Single substitutions in a minibinder against a phage gp6-like head-tail connector protein

The starting design is a 90-residue minibinder that rests two helices against its target, a phage gp6-like head-tail connector protein from Brucellaceae. Every structure, gain, loss and tie described here is a computational estimate, not a measurement.

Target sequence: MVKLVTLEAVKRRQRIFHDDDDTDLDAMIEQASDIILNYINKSDPAWNDQTAPPLIQAAVLLQVGFMWANRGDADPLYAPADGYLDRRITSILYRYRKPVLA

Starting binder: PKLTEKEKAVLKSMKENLEEAKSGREVKNLLELYAILIDVAPDEEHKVLKEHFLPDIEKVLEKYKEIKDSEKKMIVDHFVKKIDKALSEQ

Predicted starting complex, target first:
Amino acid sequence: MVKLVTLEAVKRRQRIFHDDDDTDLDAMIEQASDIILNYINKSDPAWNDQTAPPLIQAAVLLQVGFMWANRGDADPLYAPADGYLDRRITSILYRYRKPVLA
Amino acid sequence: PKLTEKEKAVLKSMKENLEEAKSGREVKNLLELYAILIDVAPDEEHKVLKEHFLPDIEKVLEKYKEIKDSEKKMIVDHFVKKIDKALSEQ
């Protein structure tokens, strides 16, 4: 699975200073990265946690934050259905979506 | 102070996307995303952005609960001018 941000970046954003949740956070990073890549319809990116464009990395960080905040929800919020990704993310990432063939 | 290569990449991305923003809502969303990106980086990689750009972004976000379309140009011009100055001094 592709990880577009580092575990360290996620832990810095969430103010996590211990290692107790590293496995859960890594899984969230993989899931969030996959969600963003599917949204922009990019099946074979050359990106990694060092080369992903700045806005892509910011979007993944935001998505992980959402997943982290809701990790104990009795009715958990999974990766949104198509078109339900946070509007802050979709309003910005449309420019990265694979263009429709002209 | 000199910008790191990571800082230059962030500023170039920020300028490009702010200039392309179609609405005040897009400007606010961009500023929120760039604040996240700047804040999470190690201090030594984003020192200039954390000291000179992040507080300015945060002040705008605090002052403007919503950014009206009529306010878009003023806010974008402010940041683009600041970015251009920082990049030209390299």

Binder helix 2 supplies most of the interface. Its Leu30, Leu33, Tyr34, Ile36 and Leu37 cover a hydrophobic patch formed by target Pro54, Leu55, Ala58, Leu61, Leu62 and Ile92. Target arginines border the patch: Arg12 and Arg13 near binder Val40, Arg88 opposite binder Glu32, and Arg95 beside Asn17 of binder helix 1.

Each mutant is built on the baseline, meaning the best design so far, and compared with it. A substitution carries forward only if it improves the prediction.

1. Substitution p.Ala41Thr alters a binder loop residue that only grazes target Arg12. Predicted verdict: neutral. Threonine makes the same marginal contact, so its extra bulk and hydroxyl seem to find nothing useful to do.

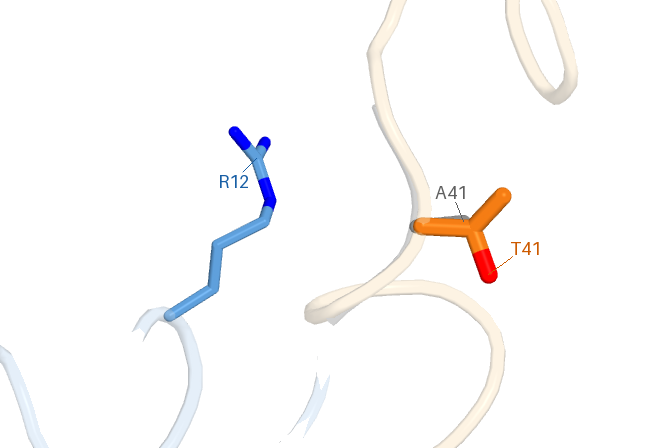
Binder p.Ala41Thr beside target Arg12, with the old side chain in gray, the new one in orange and the target in blue. The close-ups each come from a single predicted structure, whose polar contacts are dashed; the text counts only contacts that most of the models share.

2. With p.Asn17Glu, the residue replaced lies against target Leu55 and hydrogen-bonds to Arg95. Predicted binding is flat versus the baseline. Glutamate keeps the Leu55 contact, forms a salt bridge and a backbone hydrogen bond with Arg95, and hydrogen-bonds to target Tyr96. The cost of taking a charge partly out of water may cancel those gains.

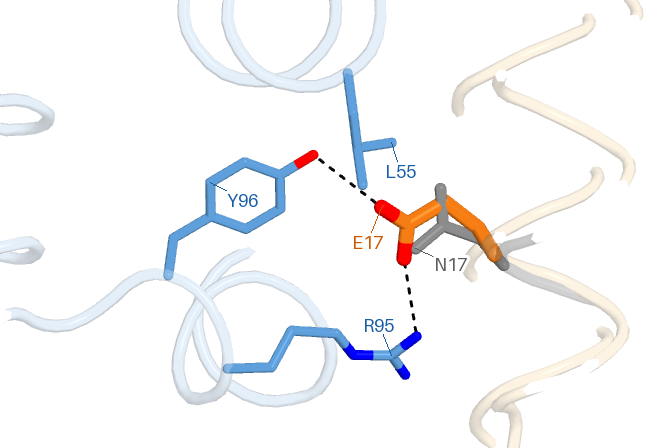
Binder p.Asn17Glu with target Leu55, Arg95 and Tyr96.

3. In helix 1, p.Ala9Lys replaces an alanine that scarcely reaches target Pro54. The predicted change in binding is an increase, and Lys9 joins the baseline. Lysine rests on Pro54 and hydrogen-bonds to the backbone of target Gln50. Its reach probably helps, since the hydrocarbon stem of a lysine can cover a proline ring.

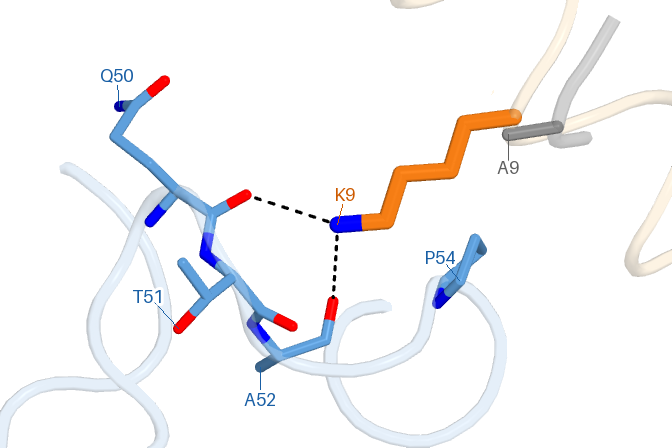
Binder p.Ala9Lys with target Gln50, Thr51, Ala52 and Pro54.

4. Substitution p.Leu30Phe enlarges a side chain seated on target Leu55 and Ile92. Computed verdict: a loss. The ring keeps both partners and adds target Arg95, but binder Asn17 loses its backbone hydrogen bond to that arginine, and binder Lys9 its bond to target Gln50. The bulkier residue may be nudging helix 1 out of position.

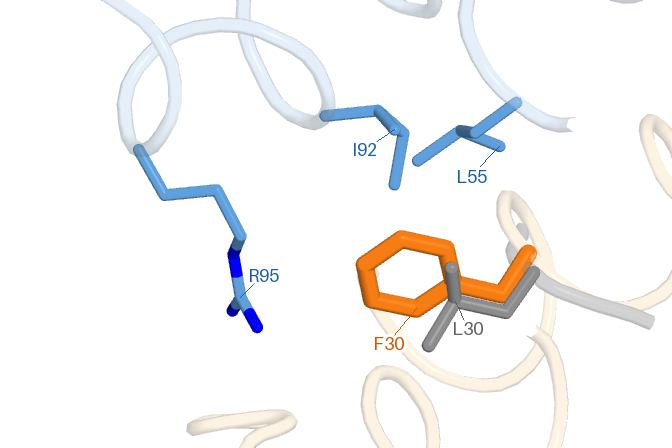
Binder p.Leu30Phe with target Leu55, Ile92 and Arg95.

5. Binder Ile36 touches target Arg13 and Leu62, and p.Ile36Tyr puts an aromatic ring there. Predicted binding is far down versus the baseline. This mutant cannot be placed reliably on the target, so there are no new contacts to interpret. Tyrosine may simply be too large for the space.

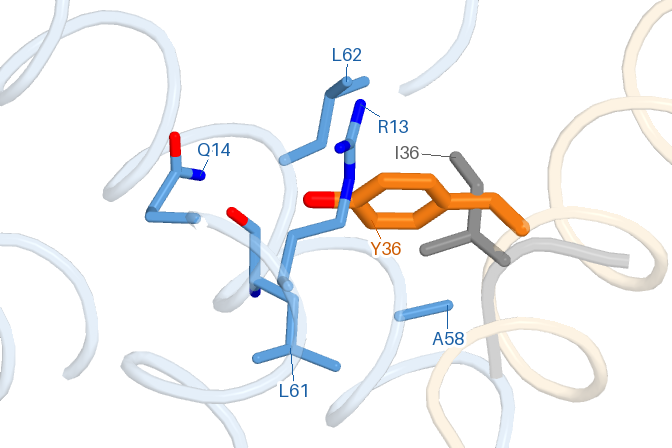
Binder p.Ile36Tyr with target Arg13, Gln14, Ala58, Leu61 and Leu62.

6. Substitution p.Leu33Val shortens the residue nestled among target Leu55, Ala58, Leu62 and Ile92. The expected change in binding is a decrease. Valine reaches only Ala58 and Ile92, and binder Asn29 also comes away from Ile92. The middle of the patch is probably left underfilled.

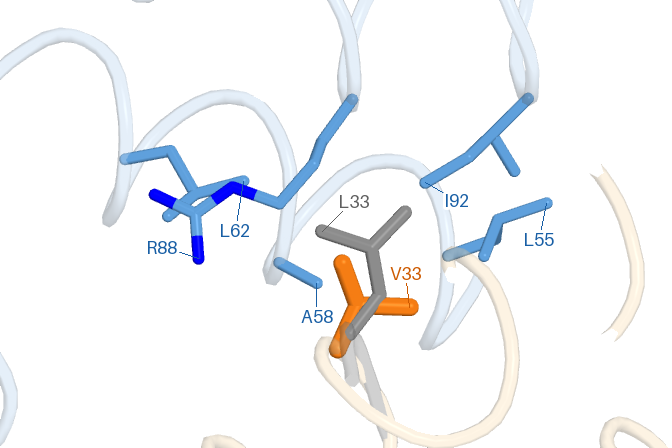
Binder p.Leu33Val with target Leu55, Ala58, Leu62 and Ile92.

7. With p.Glu26Ser, the binder gives up a glutamate that leans on target Ile92 and forms a salt bridge with Arg95. Predicted verdict: a loss. Serine has no bridge and only brushes Ile92. The backbone hydrogen bonds involving binder Lys9 and Asn17 go too, as does the contact of binder Pro42 with target Arg12, suggesting that Glu26 steadies the wider interface.

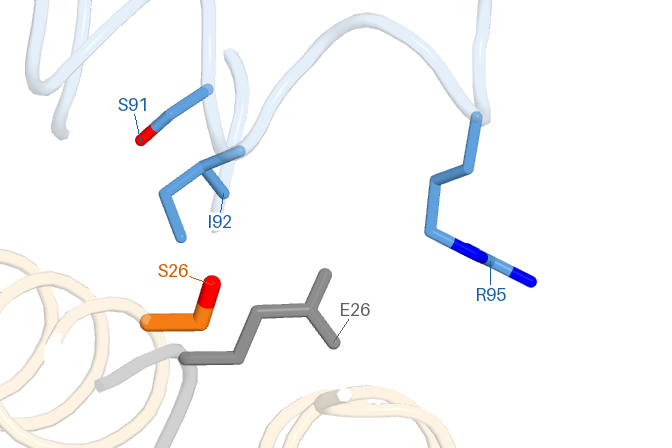
Binder p.Glu26Ser with target Ser91, Ile92 and Arg95.

8. Substitution p.Leu30Arg puts a charge where leucine meets target Leu55 and Ile92. Modelled binding is down versus the baseline. Arginine keeps Ile92 and hydrogen-bonds to target Tyr94, but leaves Leu55. Target Arg95 trades its salt bridge with binder Glu26 for one with binder Glu16. The new polar contacts apparently cannot repay the lost hydrophobic packing.

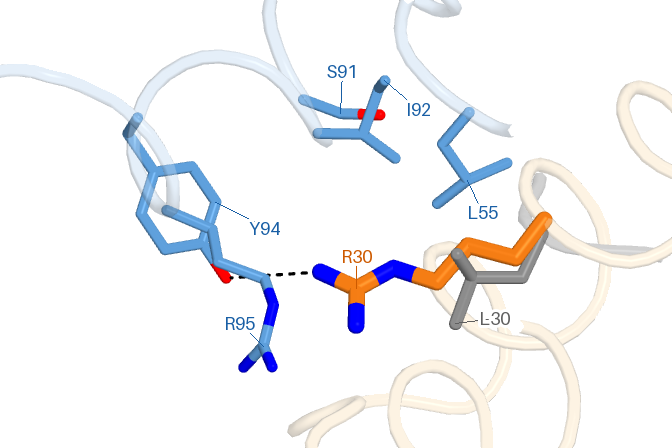
Binder p.Leu30Arg with target Leu55, Ile92, Tyr94 and Arg95.

9. At the end of helix 2, p.Val40Glu replaces a valine that touches target Arg13 and makes a backbone hydrogen bond to Arg12. The predicted change in binding is a decrease. Glutamate retains that bond and contacts target Leu61 in place of Arg13, forming no salt bridge. A long, charged side chain probably fits poorly here despite the nearby arginines.

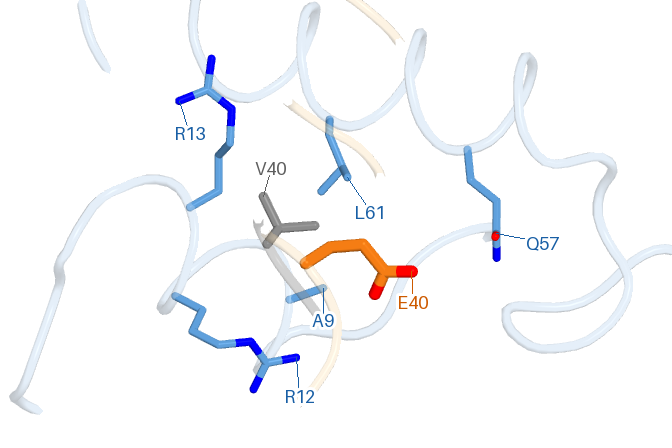
Binder p.Val40Glu with target Arg12, Arg13 and Leu61.

10. Substitution p.Lys6Met removes the charge from a residue at the very edge of contact with target Gln50. Computed verdict: a loss. Methionine finds no lasting partner on the target, and the contacts do not explain the drop.

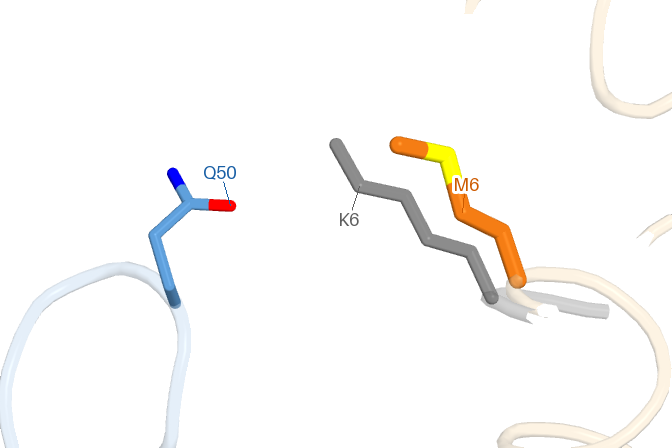
Binder p.Lys6Met with target Gln50.

11. With p.Asn17Gln, a methylene is added to the amide that touches target Leu55 and hydrogen-bonds to Arg95. Predicted binding is down versus the baseline. Glutamine makes the same contacts, including the backbone hydrogen bond to Arg95, so they offer no explanation.

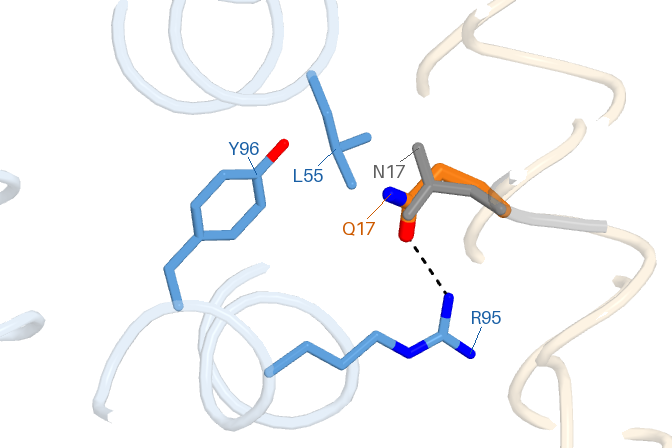
Binder p.Asn17Gln with target Leu55, Arg95 and Tyr96.

12. Substitution p.Leu30Tyr returns to the leucine covering target Leu55 and Ile92. The expected change in binding is a large decrease. Tyrosine still touches both, so the contacts alone do not account for it. Taken with phenylalanine and arginine, it suggests a site that suits a compact aliphatic residue and resists extra bulk or polarity.

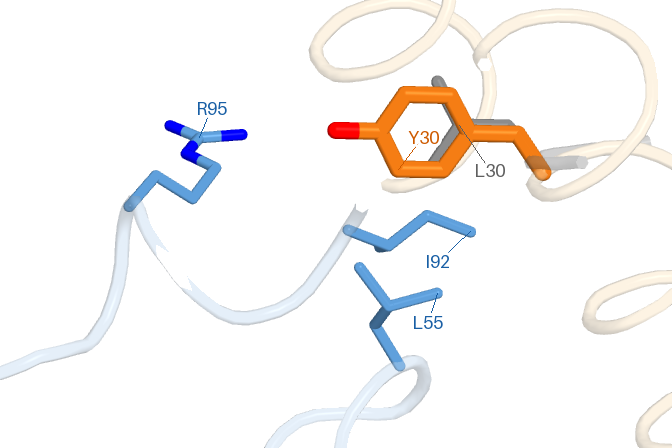
Binder p.Leu30Tyr with target Leu55, Ile92 and Arg95.

13. In helix 1, p.Glu20Gln neutralizes a glutamate that just skims target Arg95. Predicted verdict: neutral. Glutamine stays equally peripheral, so this charge probably contributes little.

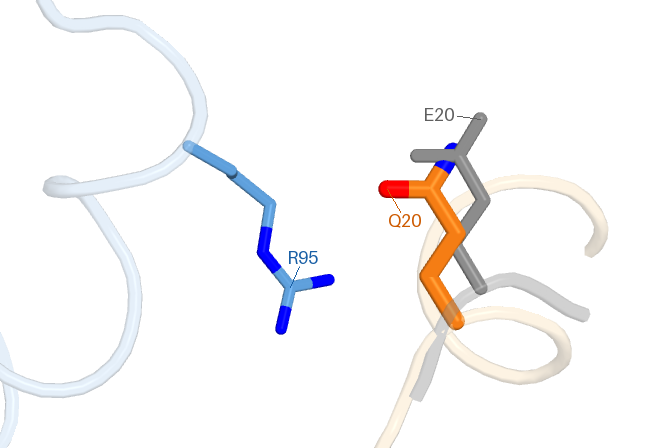
Binder p.Glu20Gln with target Arg95.

14. Substitution p.Glu32Lys reverses the charge of the residue salt-bridged to target Arg88. Modelled binding is down versus the baseline. Lysine now sits close to that arginine, while binder Lys9 loses its bond to target Gln50 and binder Pro42 leaves target Arg12. Swapping attraction for repulsion is the likely cause.

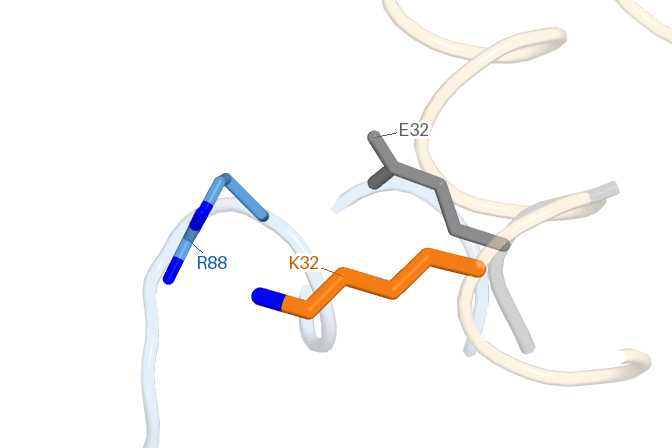
Binder p.Glu32Lys with target Arg88.

15. Binder Asn29 lies against target Arg88 and Ile92 and hydrogen-bonds to Ser91, and p.Asn29Asp makes it acidic. The predicted change in binding is an increase, so Asp29 joins Lys9 in the baseline. Aspartate preserves those contacts and adds a salt bridge to target Arg87. Binder Arg25 also meets Arg87, and binder Lys6 hydrogen-bonds to target Gln50. The benefit plausibly comes from adding a complementary charge with almost no change in shape.

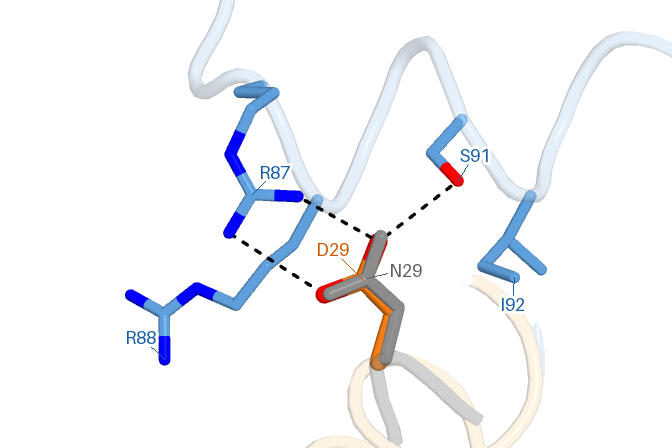
Binder p.Asn29Asp with target Arg87, Arg88, Ser91 and Ile92.

16. Substitution p.Lys9Ile replaces the lysine that covers target Pro54 and bonds to the Gln50 backbone. Computed verdict: neutral, and Lys9 stays. Isoleucine keeps Pro54 without the hydrogen bond, and binder Arg25 slips off target Arg87. The tie suggests that covering the proline is what matters most at this position.

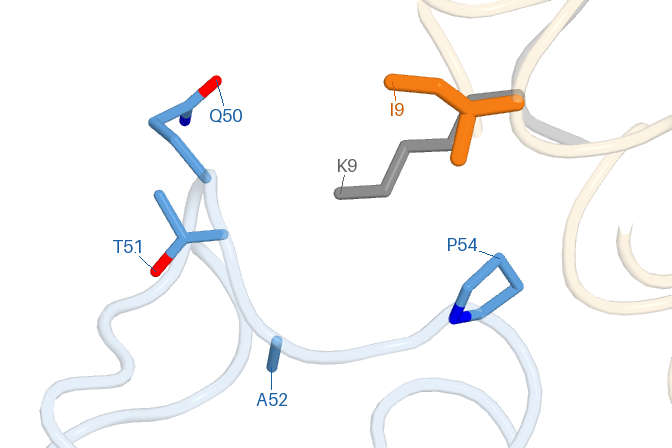
Binder p.Lys9Ile with target Gln50, Thr51, Ala52 and Pro54.

17. With p.Val40Asp, a short acid replaces the valine, which in this baseline touches target Arg13 and Leu61 and has its backbone bond to Arg12. Predicted binding is far down versus the baseline. Aspartate gains a salt bridge to Arg13, but both it and binder Ile36 lose Leu61. Binder Lys6 and Arg25 also lose their recently gained contacts. A carboxylate beside the hydrophobic patch probably costs more than the bridge returns.

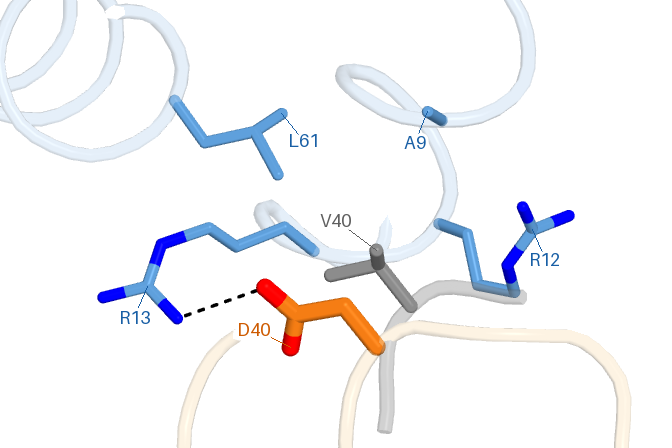
Binder p.Val40Asp with target Ala9, Arg12, Arg13 and Leu61.

18. Substitution p.Val40Ala trims that same valine next to target Arg12, Arg13 and Leu61. The predicted change in binding is a large increase, and Ala40 enters the baseline. Alanine keeps the Arg12 backbone bond and fits against target Ala9 and Leu61, while binder Asp39 gains salt bridges to target Arg13 and Arg15. The small side chain likely lets this end of the helix settle closer. That seems to outweigh losing the backbone bond of binder Asn17 to target Arg95 and the packing of binder Arg25 against target Arg87.

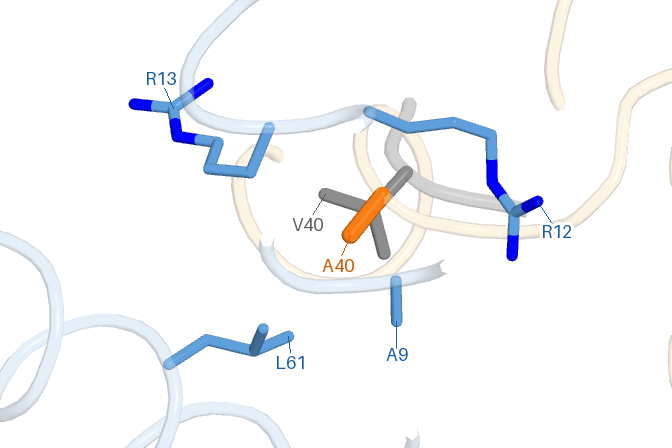
Binder p.Val40Ala with target Ala9, Arg12, Arg13 and Leu61.

19. Binder Leu37 rests on target Pro54, Gln57 and Ala58, and p.Leu37Trp enlarges it. Predicted verdict: neutral, so leucine stays. Tryptophan keeps Pro54 and Gln57 and hydrogen-bonds to the latter, but it loses Ala58, and binder Lys9 comes off Pro54. The gains and losses appear to balance.

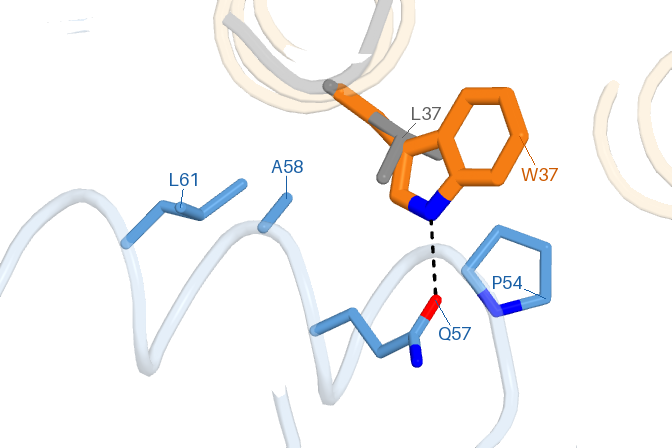
Binder p.Leu37Trp with target Pro54, Gln57, Ala58 and Leu61.

The best design overall carries p.Ala9Lys, p.Asn29Asp and p.Val40Ala. It is predicted to bind far better than the start, and its interface is modelled with confidence.

Final binder: PKLTEKEKKVLKSMKENLEEAKSGREVKDLLELYAILIDAAPDEEHKVLKEHFLPDIEKVLEKYKEIKDSEKKMIVDHFVKKIDKALSEQ

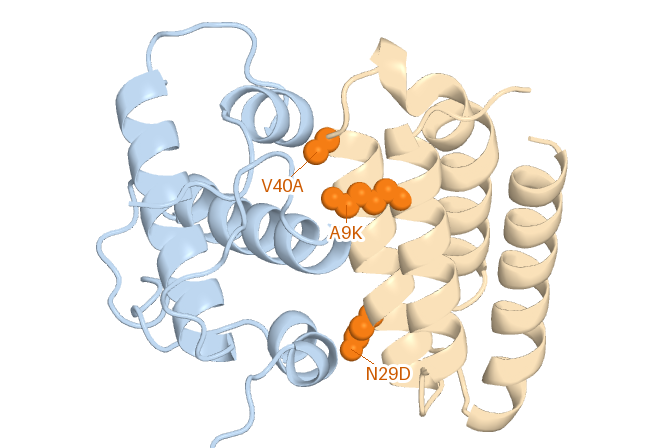
The whole final complex, with the target in pale blue, the binder in pale orange and the side chains that differ from the start as orange spheres.

For this target, the predictions favor an aliphatic core on binder helix 2. Keep Leu30 over target Leu55 and Ile92, Leu33 in the middle of the patch, and Ile36 against target Arg13, Leu61 and Leu62. Binder position 37 is more forgiving and accepts leucine or tryptophan. Position 40 does best with a small, nonpolar alanine, and position 9 with a side chain long enough to cover target Pro54.

Around that core, the predictions favor acids facing the target's arginines: binder Glu26 with Arg95, Glu32 with Arg88, and Asp39 with Arg13 and Arg15. Binder Asp29 suits the spot by target Arg88 and Ser91, although its bridge to Arg87 is absent from the final model. On the binder, the predictions argue against aromatics at 30 or 36, arginine at 30, shorter residues at 26 or 33, a positive charge at 32 and either acid at 40. For less clear reasons, they also disfavor methionine at 6 and glutamine at 17.